The target is a multiphosphoryl transfer protein from an unclassified member of the Chloroflexota, or possibly one domain of that protein.

Target sequence: MTSHDLVFRDRYGLHPRAAMRIQQTAGAFRSRVTIQSVTAGGAPVEARSMISLVSAGIRQGDTIRLAAEGEDEAAAVAALRALIEQGVCHP

Starting nanobody, numbered sequentially along the chain: QVQLVESGGALVQPGGSLRLSCAASGFTSSINAMRWYRQAPGKEREWVAGMSVEFGITSYEDSVKGRFTISRDDARNTVYLQMNSLKPEDTAVYYCNVLNGRDYWGQGTQVTVSS

Computed backbone of the complex, before any changes:
């Protein structure tokens, strides 16, 4: 398993369009990818689930934990880090 | 109308090479990820390779690492699978897949590796 903590960057938080970009990016990889709000202390949610992502309550500036488990876990975390660090939809 | 079209499948000898293409059209937003799957006769469809199109980050199933390369065109609407050093166990129908809210699949292209 590989994990990395970072600050979530989107002016409007993890809204449906942002969740779709995260879902699409996570979907490139075989590994199971989760996102957890460290700030809010909630459970990890599946990055491929639009409903789980938008329900997680993640906002601009929250600290989140990306985690991936599988044979391409390092590549999955790298791609999601790149997406989130640039700002998902609204930097 | 969303459409994924695979092409490039053929009959080749062991050790040969093929290049598969997957052209995507009809999507209302940019495609951020494309994947290749394959299905051999009597087996379940299995993941082969994936690419984050925006970032060019790729991943491969262990049995194809070093032999297969996924790439994209400049417009990011066509993804390729270069297959080198082909083996009989690579024989399968190859499918392109996009996850954009839900899964979209092409019709598949047949690759046969045989003497």
């Amino acid at each position: 398993m590989t994990s990395h903590d970072l600050v979530f960057r989107d002016r409007y938080g993890l809204h449906p369009r942002a969740a779709m970009r995260i879902q699409q990016t996570a979907g490139a990889f075989r590994s199971r990818v989760t996102i957890q709000s460290v700030t809010a202390g909630g459970a990890p949610v599946e990055a491929r689930s639009m409903i789980s992502l938008v329900s997680a309550g993640i906002r601009q500036g929250d600290t989140i934990r990306l985690a991936a488990e599988g044979e391409d876990e390092a590549a999955a975390v790298a791609a999601l880090r790149a997406l989130i660090e640039q700002g998902v939809c609204h930097p | 109308q969303v459409q994924l079209v695979e092409s490039g499948g053929a009959l080749v000898q062991p050790g040969g090479s093929l290049r598969l293409s997957c052209a995507a059209s009809g999507f209302t937003s940019s495609i951020n990820a494309m994947r290749w799957y394959r299905q051999a006769p009597g087996k379940e469809r299995e993941w082969v390779a994936g690419m984050s199109v925006e970032f060019g980050i790729t991943s491969y199933e262990d049995s194809v690492k070093g032999r297969f390369t996924i790439s994209r065109d400049d417009a990011r609407n066509t993804v390729y699978l270069q297959m080198n050093s082909l083996k009989p166990e690579d024989t399968a129908v190859y499918y392109c897949n996009v996850l954009n809210g839900r899964d979209y699949w092409g019709q598949g292209t047949q690759v046969t590796v045989s003497s």

All structures and outcomes here are computed, with each verdict resting on how a prediction model scores the interface and none on an experiment.

Trial 1 makes the edits N100Y/D103E in CDR3 and is predicted to improve binding. The binder's Asn100 hydrogen-bonds to the target's Gln24, whereas Tyr100 rests against both Gln24 and Met20, and the binder's Asn32 gains a backbone hydrogen bond with Gln24. Position 103 makes no lasting contact as either acid. The broader surface of the ring is a plausible source of the gain, though the edits are not tested separately. Both carry forward into the parent, the best design so far.

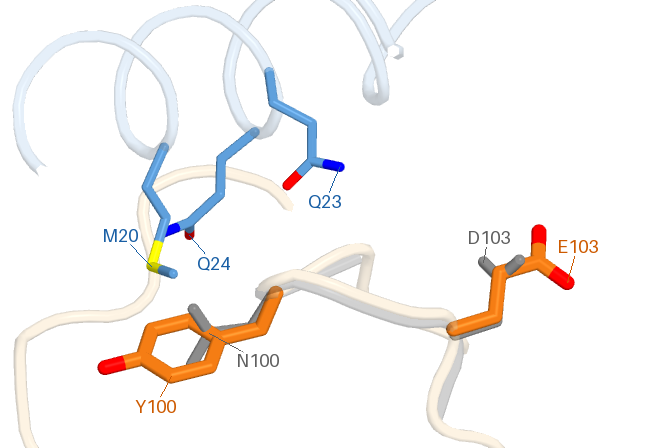
N100Y/D103E near target Met20, Gln23 and Gln24, with old side chains in gray, new ones in orange and target residues in blue. The close-ups each come from a single predicted structure, whose polar contacts are dashed; some don't hold up in repeat predictions, and the text doesn't count them.

Trial 2, A33S/S59N, is a much poorer predicted binder. In the parent, Ala33 of CDR1 sits against the target's Gln24 and Ala28, while Ser59 of CDR2 touches Phe29 and hydrogen-bonds to Asp72. The variant cannot be placed reliably on the target, so there are no new contacts to read. Both sites may have little room for an added polar group. The parent stays.

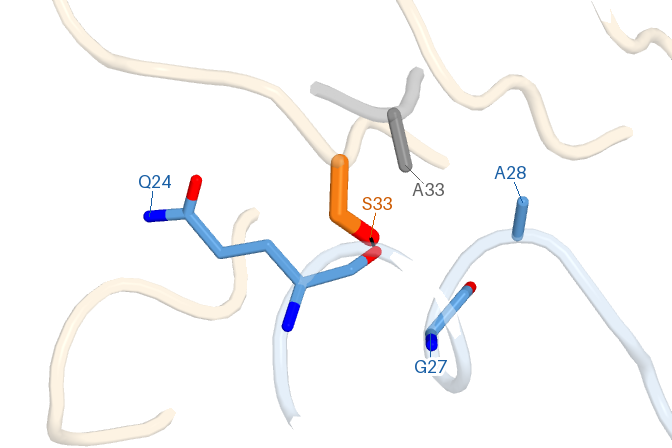
A33S beside target Gln24, Gly27 and Ala28.

Trial 3 tries R35E/F55V, which is predicted to impair binding severely. The binder's Arg35, in CDR1, hydrogen-bonds to the backbone of target Gly27 and lies along Gly27 and Ala28, while Phe55 in CDR2 covers target Ala82, Leu83 and Gln86. No dependable complex emerges for the variant. Glutamate would remove a like-charge approach to the target's Arg48, but it cannot donate a hydrogen bond to a backbone carbonyl, and valine offers far less surface than phenylalanine.

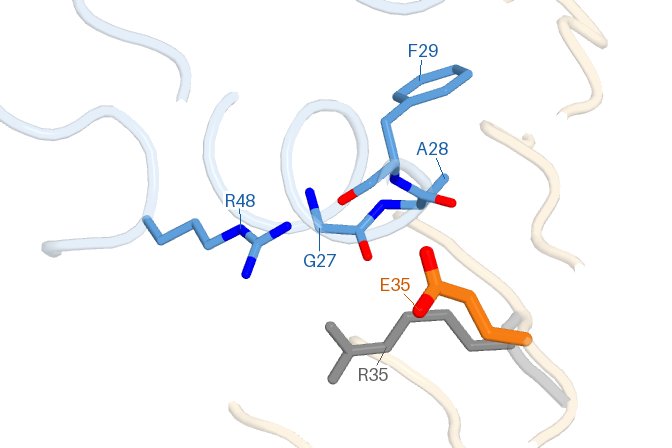
R35E laid onto the parent's pose, with target Gly27, Ala28, Phe29 and Arg48.

In trial 4, R35D/G101Y is far inferior by the score, and its binding mode is unresolved. Aspartate would also give up the binder's Arg35 bond to target Gly27. Gly101 in CDR3 makes a backbone hydrogen bond with target Gln23 in the parent, and a tyrosine could restrict the loop shape that allows it. Two failures with an acid at 35 cast suspicion on that change, although each has a companion edit.

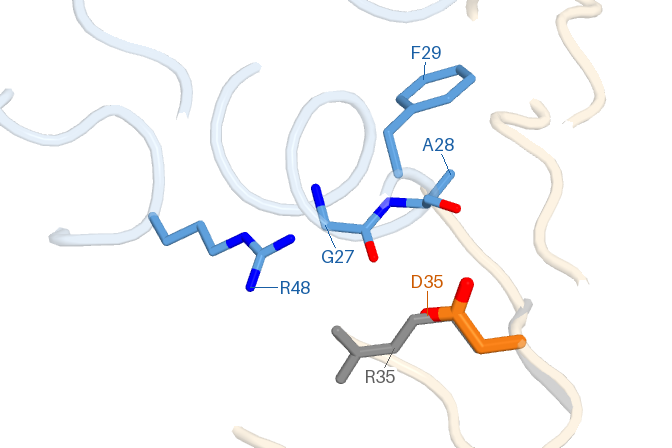
R35D laid onto the parent's pose, near target Gly27, Ala28 and Arg48.

Trial 5, N32D/S52A, is predicted to bind more tightly. In CDR1, Asp32 gives up the asparagine's backbone hydrogen bond with target Gln24, stays against that residue and forms a salt bridge with Arg21. In CDR2, Ser52 only grazes the target, whereas Ala52 settles against Phe29. An acid facing an arginine and a methyl group facing a ring are both sensible matches. Together they seem to outweigh the loss of CDR3 contacts with target Gln23, Gln24 and Arg48, and this design becomes the parent.

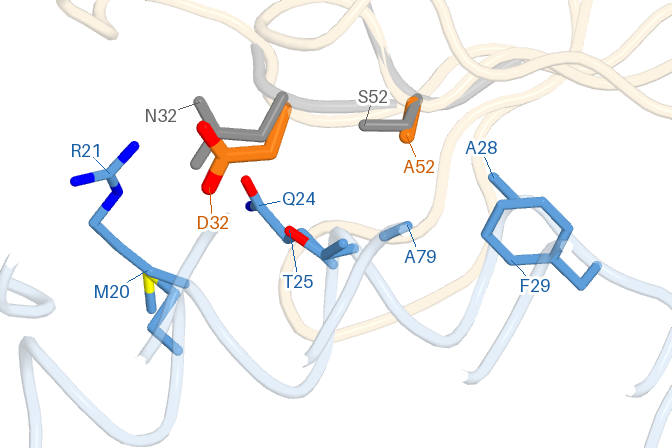
N32D/S52A with target Arg21, Gln24, Ala28 and Phe29.

Trial 6 combines A33I/R35E and is predicted to bind far more weakly, with no trustworthy placement on the target. Both binder positions contact target Ala28 in the parent. A branched isoleucine may crowd a space that suits alanine, and glutamate again removes the donor for the Gly27 backbone. The trial 5 design remains the parent.

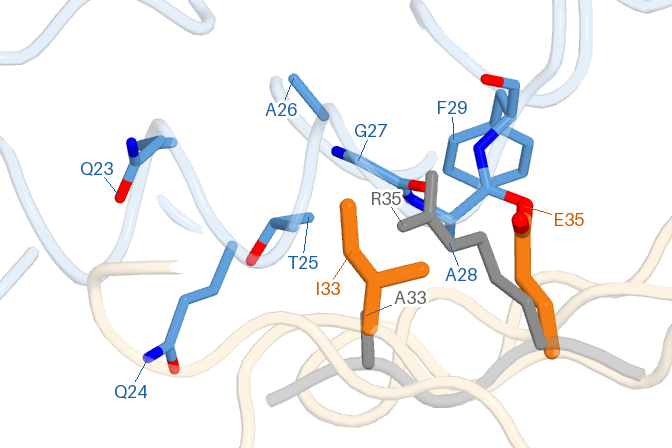
A33I/R35E laid onto the parent's pose, facing target Gln24, Gly27 and Ala28.

With D32A/I57L, trial 7 yields a poorer predicted binder. Ala32 recovers the backbone hydrogen bond with target Gln24 but has no charge to pair with Arg21. In CDR2, Ile57 lies on a nonpolar patch made of the target's Phe29, Ala75, Ala78 and Ala79, and Leu57 keeps most of this but loses Ala75. The binder's Arg35 also comes close to target Arg48 again. Some regained CDR3 contacts apparently do not make up for these changes.

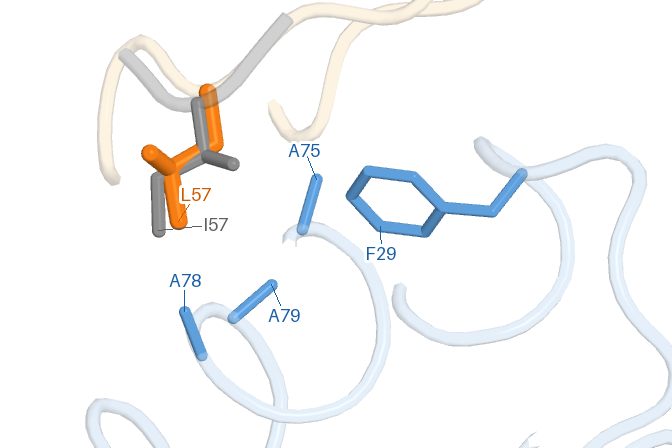
I57L against target Phe29, Ala75, Ala78 and Ala79.

Trial 8, I57L/S59F, is predicted to impair binding greatly, and the nanobody docks differently. Phe59 lacks the serine's hydrogen bond to target Asp72 and instead lies against Thr25, Ala28, Phe29 and Ala79, partly where Ile57 sits in the parent. Leu57 is left brushing Arg21 and Thr25. Since leucine stays on its patch in trial 7, the bulky ring is the likelier cause of the shift. New hydrophobic contacts need not help if the rest of the binder must move to make them.

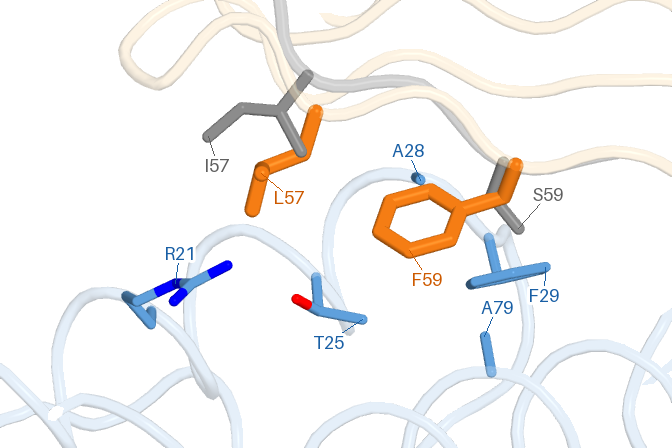
I57L/S59F with the parent laid onto the new pose, near target Arg21, Thr25, Ala28, Phe29 and Ala79.

The edits of trial 9, D32Q/M51Y, leave the design far inferior by the score. Neutral Gln32 touches target Gln24 and makes a backbone hydrogen bond with it, but the Arg21 salt bridge is gone. Position 51 in CDR2 hardly reaches target Ala28 as either residue, yet the binder's Ile57 loses Ala75 and Ala78, so the tyrosine may disturb the loop indirectly. The binder's Arg35 again nears target Arg48, and new contacts from Asp62 to target Glu71 and Leu99 to Arg48 bring no rescue.

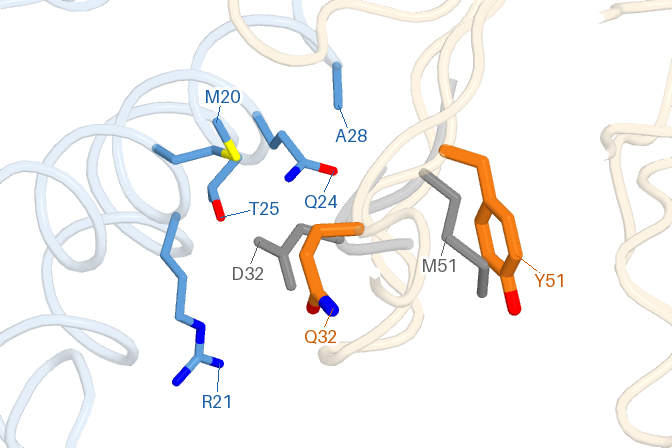
D32Q/M51Y near target Arg21, Gln24 and Ala28.

Trial 10, D32I/F55Y, is predicted to bind more weakly. Ile32 touches the target's Arg21 and Gln24 but cannot form a salt bridge. Tyr55 keeps target Ala82 and Leu83 while losing Gln86, and the neighbouring binder residue Glu54 loses its hydrogen bond to that same glutamine. The added hydroxyl may unsettle this edge of the interface, though the missing charge could also explain the decline.

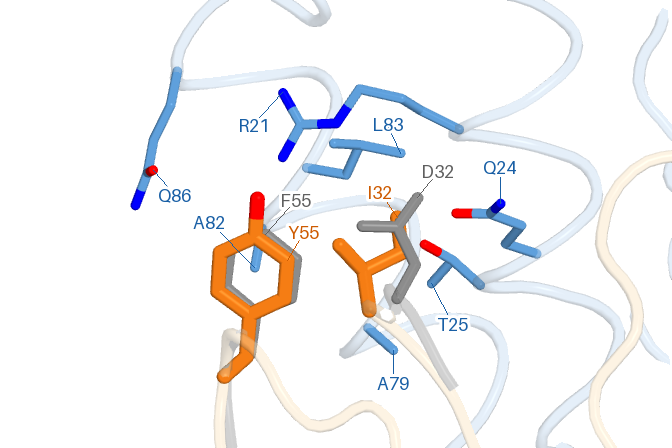
D32I/F55Y with target Arg21, Gln24, Ala82, Leu83 and Gln86.

Trial 11 introduces A33M/F55W and gives a much poorer predicted binder, for which no credible complex is found. Both edits enlarge a side chain already in contact, the binder's Ala33 with target Ala28 and its Phe55 with Ala82, Leu83 and Gln86. Those target residues lie in helices, which probably cannot yield much to extra bulk.

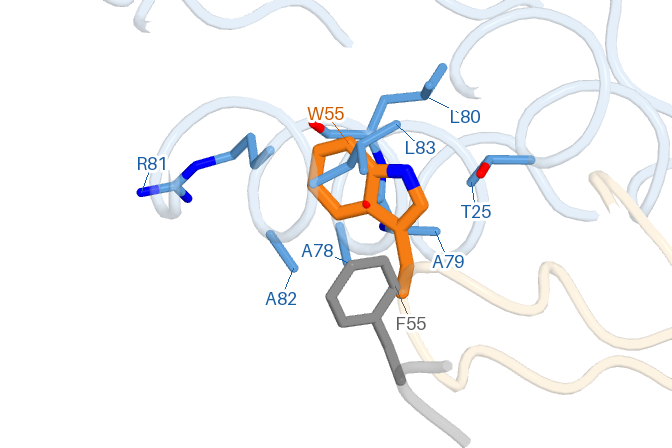
F55W laid onto the parent's pose, beside target Ala79, Ala82 and Leu83.

In trial 12, E54Y/L99H is inferior by the score. The binder's Glu54 forms a salt bridge with target Arg21 and a hydrogen bond with Gln86, and Tyr54 only skims both. In CDR3, His99 keeps the leucine's contact with target Gln23 and adds hydrogen bonding to it, while Tyr100 regains Gln24. The CDR3 contacts look richer, so the lost charge pair is the likelier cost. The parent is still the trial 5 design.

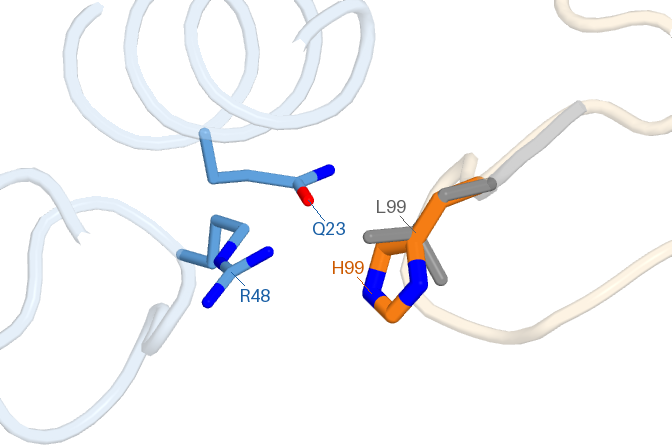
L99H near target Gln23 and Arg48.

Trial 13, S30P/Y100S, is a better predicted binder. Ser30 in CDR1 has no persistent contact, but Pro30 leans on the target's Arg21, and the binder's Asp32 now nestles against that arginine as well as pairing with its charge. Tyr100, introduced in trial 1, has only a glancing contact with target Gln24 in this parent. With serine there, both Ser100 and Gly101 make backbone hydrogen bonds with Gln24. Proline may steady one loop while the smaller side chain lets the other approach, but their shares are unknown. Both edits pass into the new parent.

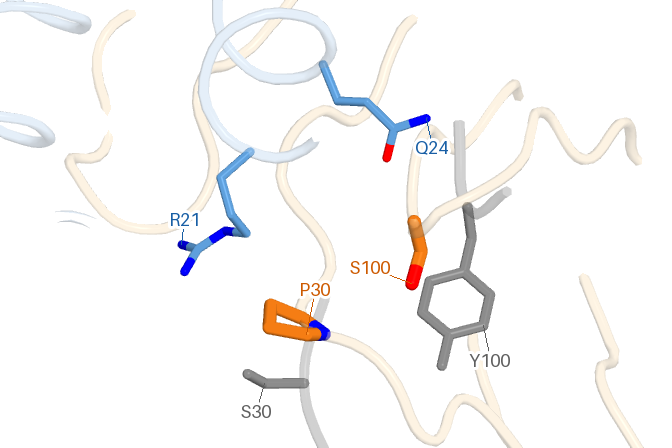
S30P/Y100S with the previous parent laid onto the new pose, near target Arg21 and Gln24.

Trial 14 makes A52W/R102T and is predicted to bind much more weakly, without a reliable docked structure. The binder's Ala52 fits against target Phe29, while Arg102 in CDR3 is only marginally in touch with Gln24. Crowding by the large indole is the more obvious explanation, although an effect of threonine on the loop cannot be excluded.

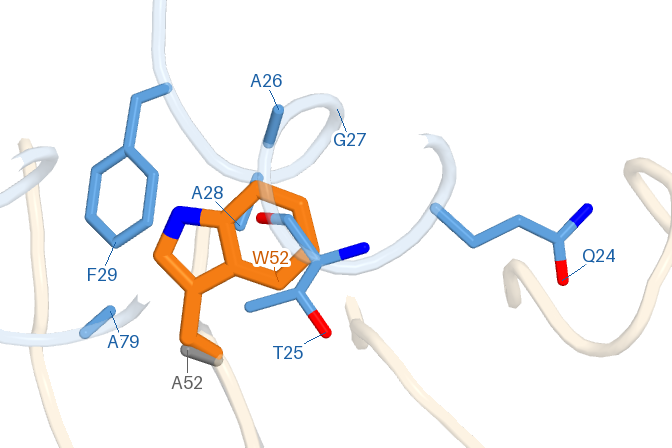
A52W laid onto the parent's pose, near target Thr25, Ala28, Phe29 and Ala79.

D32F/L99I, in trial 15, is predicted to impair binding sharply. Phe32 still touches target Arg21 and Gln24, and Ile99 touches Gln24 and Gly27 just as leucine does in this parent. However, the salt bridge disappears, along with the binder's Pro30 contact with Arg21 and its Ser100 backbone bond with Gln24. Framework Asp62 gains contact with target Glu71, to no evident benefit. Touching the same residues seems a poor substitute for matching their chemistry.

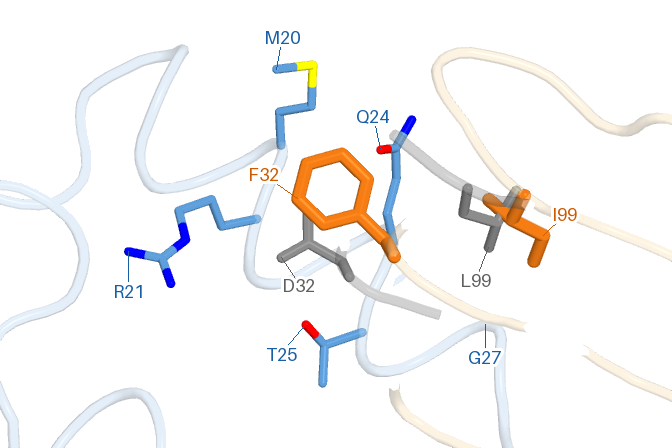
D32F/L99I with target Arg21, Gln24 and Gly27.

Trial 16, D32E/R35K, is far inferior by the score, and the variant's placement is uncertain. Both charges are preserved, which points to geometry. Glutamate is longer than the aspartate that meets target Arg21, and lysine lacks the flat guanidinium group with which arginine can bond to the Gly27 backbone. Either mismatch could be responsible.

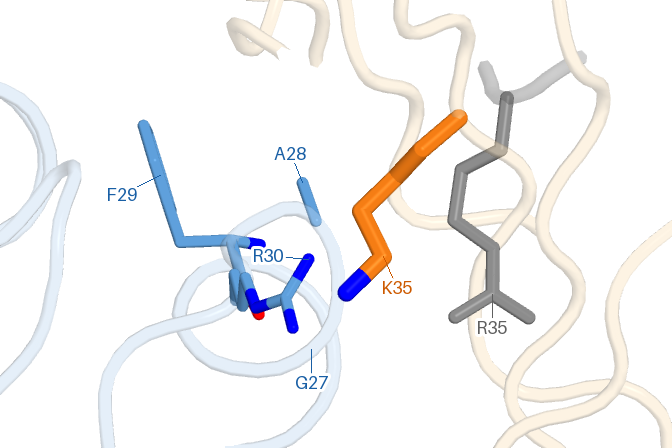
R35K beside target Gly27, Ala28, Phe29 and Arg30.

Trial 17 pairs L99H/R102K and produces a much poorer predicted binder with no well-defined pose. The binder's Leu99 lies against target Gln24 and Gly27, and Arg102 scarcely reaches Gln24. Histidine at 99 is compatible with a docked complex in trial 12, though on an earlier parent. The remodelled CDR3 may be less tolerant, but the contacts do not explain so large a drop.

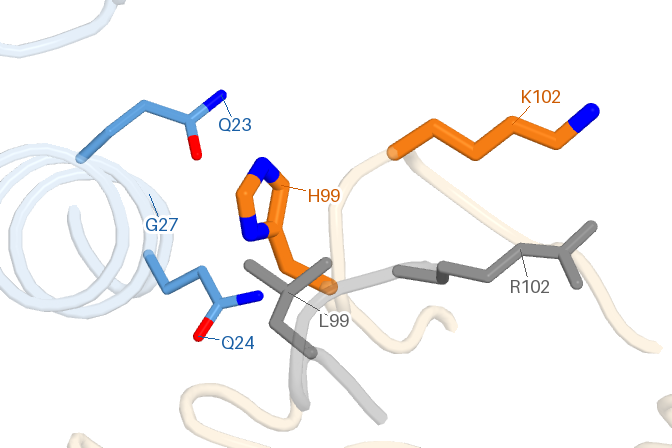
L99H/R102K near target Gln23, Gln24 and Gly27.

Trial 18, F55L/L99Y, is predicted to bind far more weakly and yields no convincing complex. Leucine at 55 stays hydrophobic but lacks the flat ring that spans target Ala82, Leu83 and Gln86. Tyrosine at 99 would bring a bulkier group up against target Gln24 and Gly27. The design may therefore be underfilled at one site and crowded at the other.

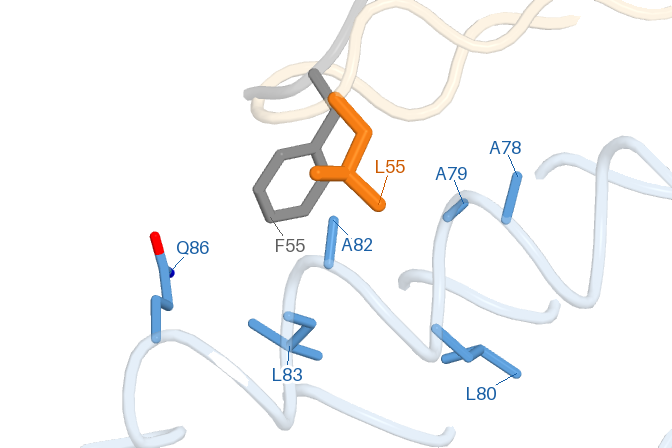
F55L laid onto the parent's pose, facing target Ala82, Leu83 and Gln86.

Trial 19, I57F/S59Q, is predicted to impair binding severely, leaving the pose undetermined. The binder's Ile57 fits among target Phe29, Ala75, Ala78 and Ala79, and Ser59 reaches Asp72 with a short hydroxyl side chain. Lengthening both may hold CDR2 away from the surface, even though their nonpolar and polar characters are kept.

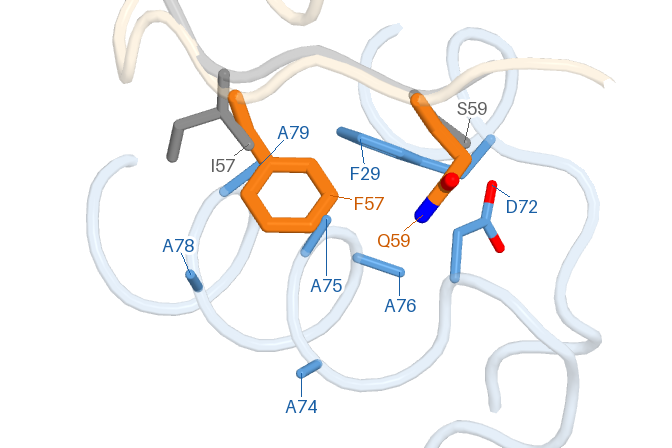
I57F/S59Q laid onto the parent's pose, near target Phe29, Asp72, Ala75, Ala78 and Ala79.

The best design overall comes from trial 13. It differs from the start by S30P/N32D/S52A/N100S/D103E, is far superior by the score and has a confidently modelled interface.

Final sequence: QVQLVESGGALVQPGGSLRLSCAASGFTSPIDAMRWYRQAPGKEREWVAGMAVEFGITSYEDSVKGRFTISRDDARNTVYLQMNSLKPEDTAVYYCNVLSGREYWGQGTQVTVSS

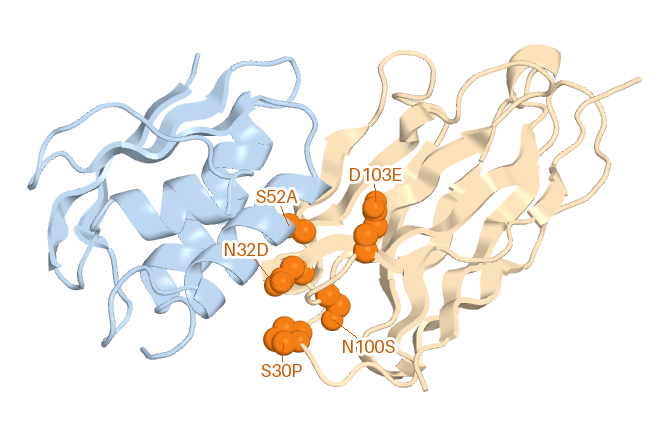
The whole final complex, with the target in pale blue, the binder in pale orange and side chains that differ from the start as orange spheres.

For this target, the predictions favor a binder that meets Arg21 with two acids, Asp32 and Glu54, with Pro30 alongside. They favor a closely fitted nonpolar face on CDR2, with Ala52 against target Phe29, Ile57 on Phe29, Ala75, Ala78 and Ala79, and Phe55 over Ala82, Leu83 and Gln86. A small hydroxyl at binder position 59 suits target Asp72, and framework Trp47 rests on target Arg30. Around the target's Gly27 and Ala28, the preferred binder residues are a small Ala33 and an Arg35 that can bond to the backbone. In CDR3, Leu99 supplies contact while Ser100 and Gly101 make backbone hydrogen bonds with target Gln24.

The predictions disfavor removing either acid, replacing Arg35 even with lysine, enlarging binder positions 33, 52 or 59, and reshaping the side chains at 55, 57 or 99. Every trial changes two residues, so these preferences are inferences, firmest where several variants agree, as at 32, 35 and 55. Overall, the modelled interface rewards matched charges and a close fit more than added bulk.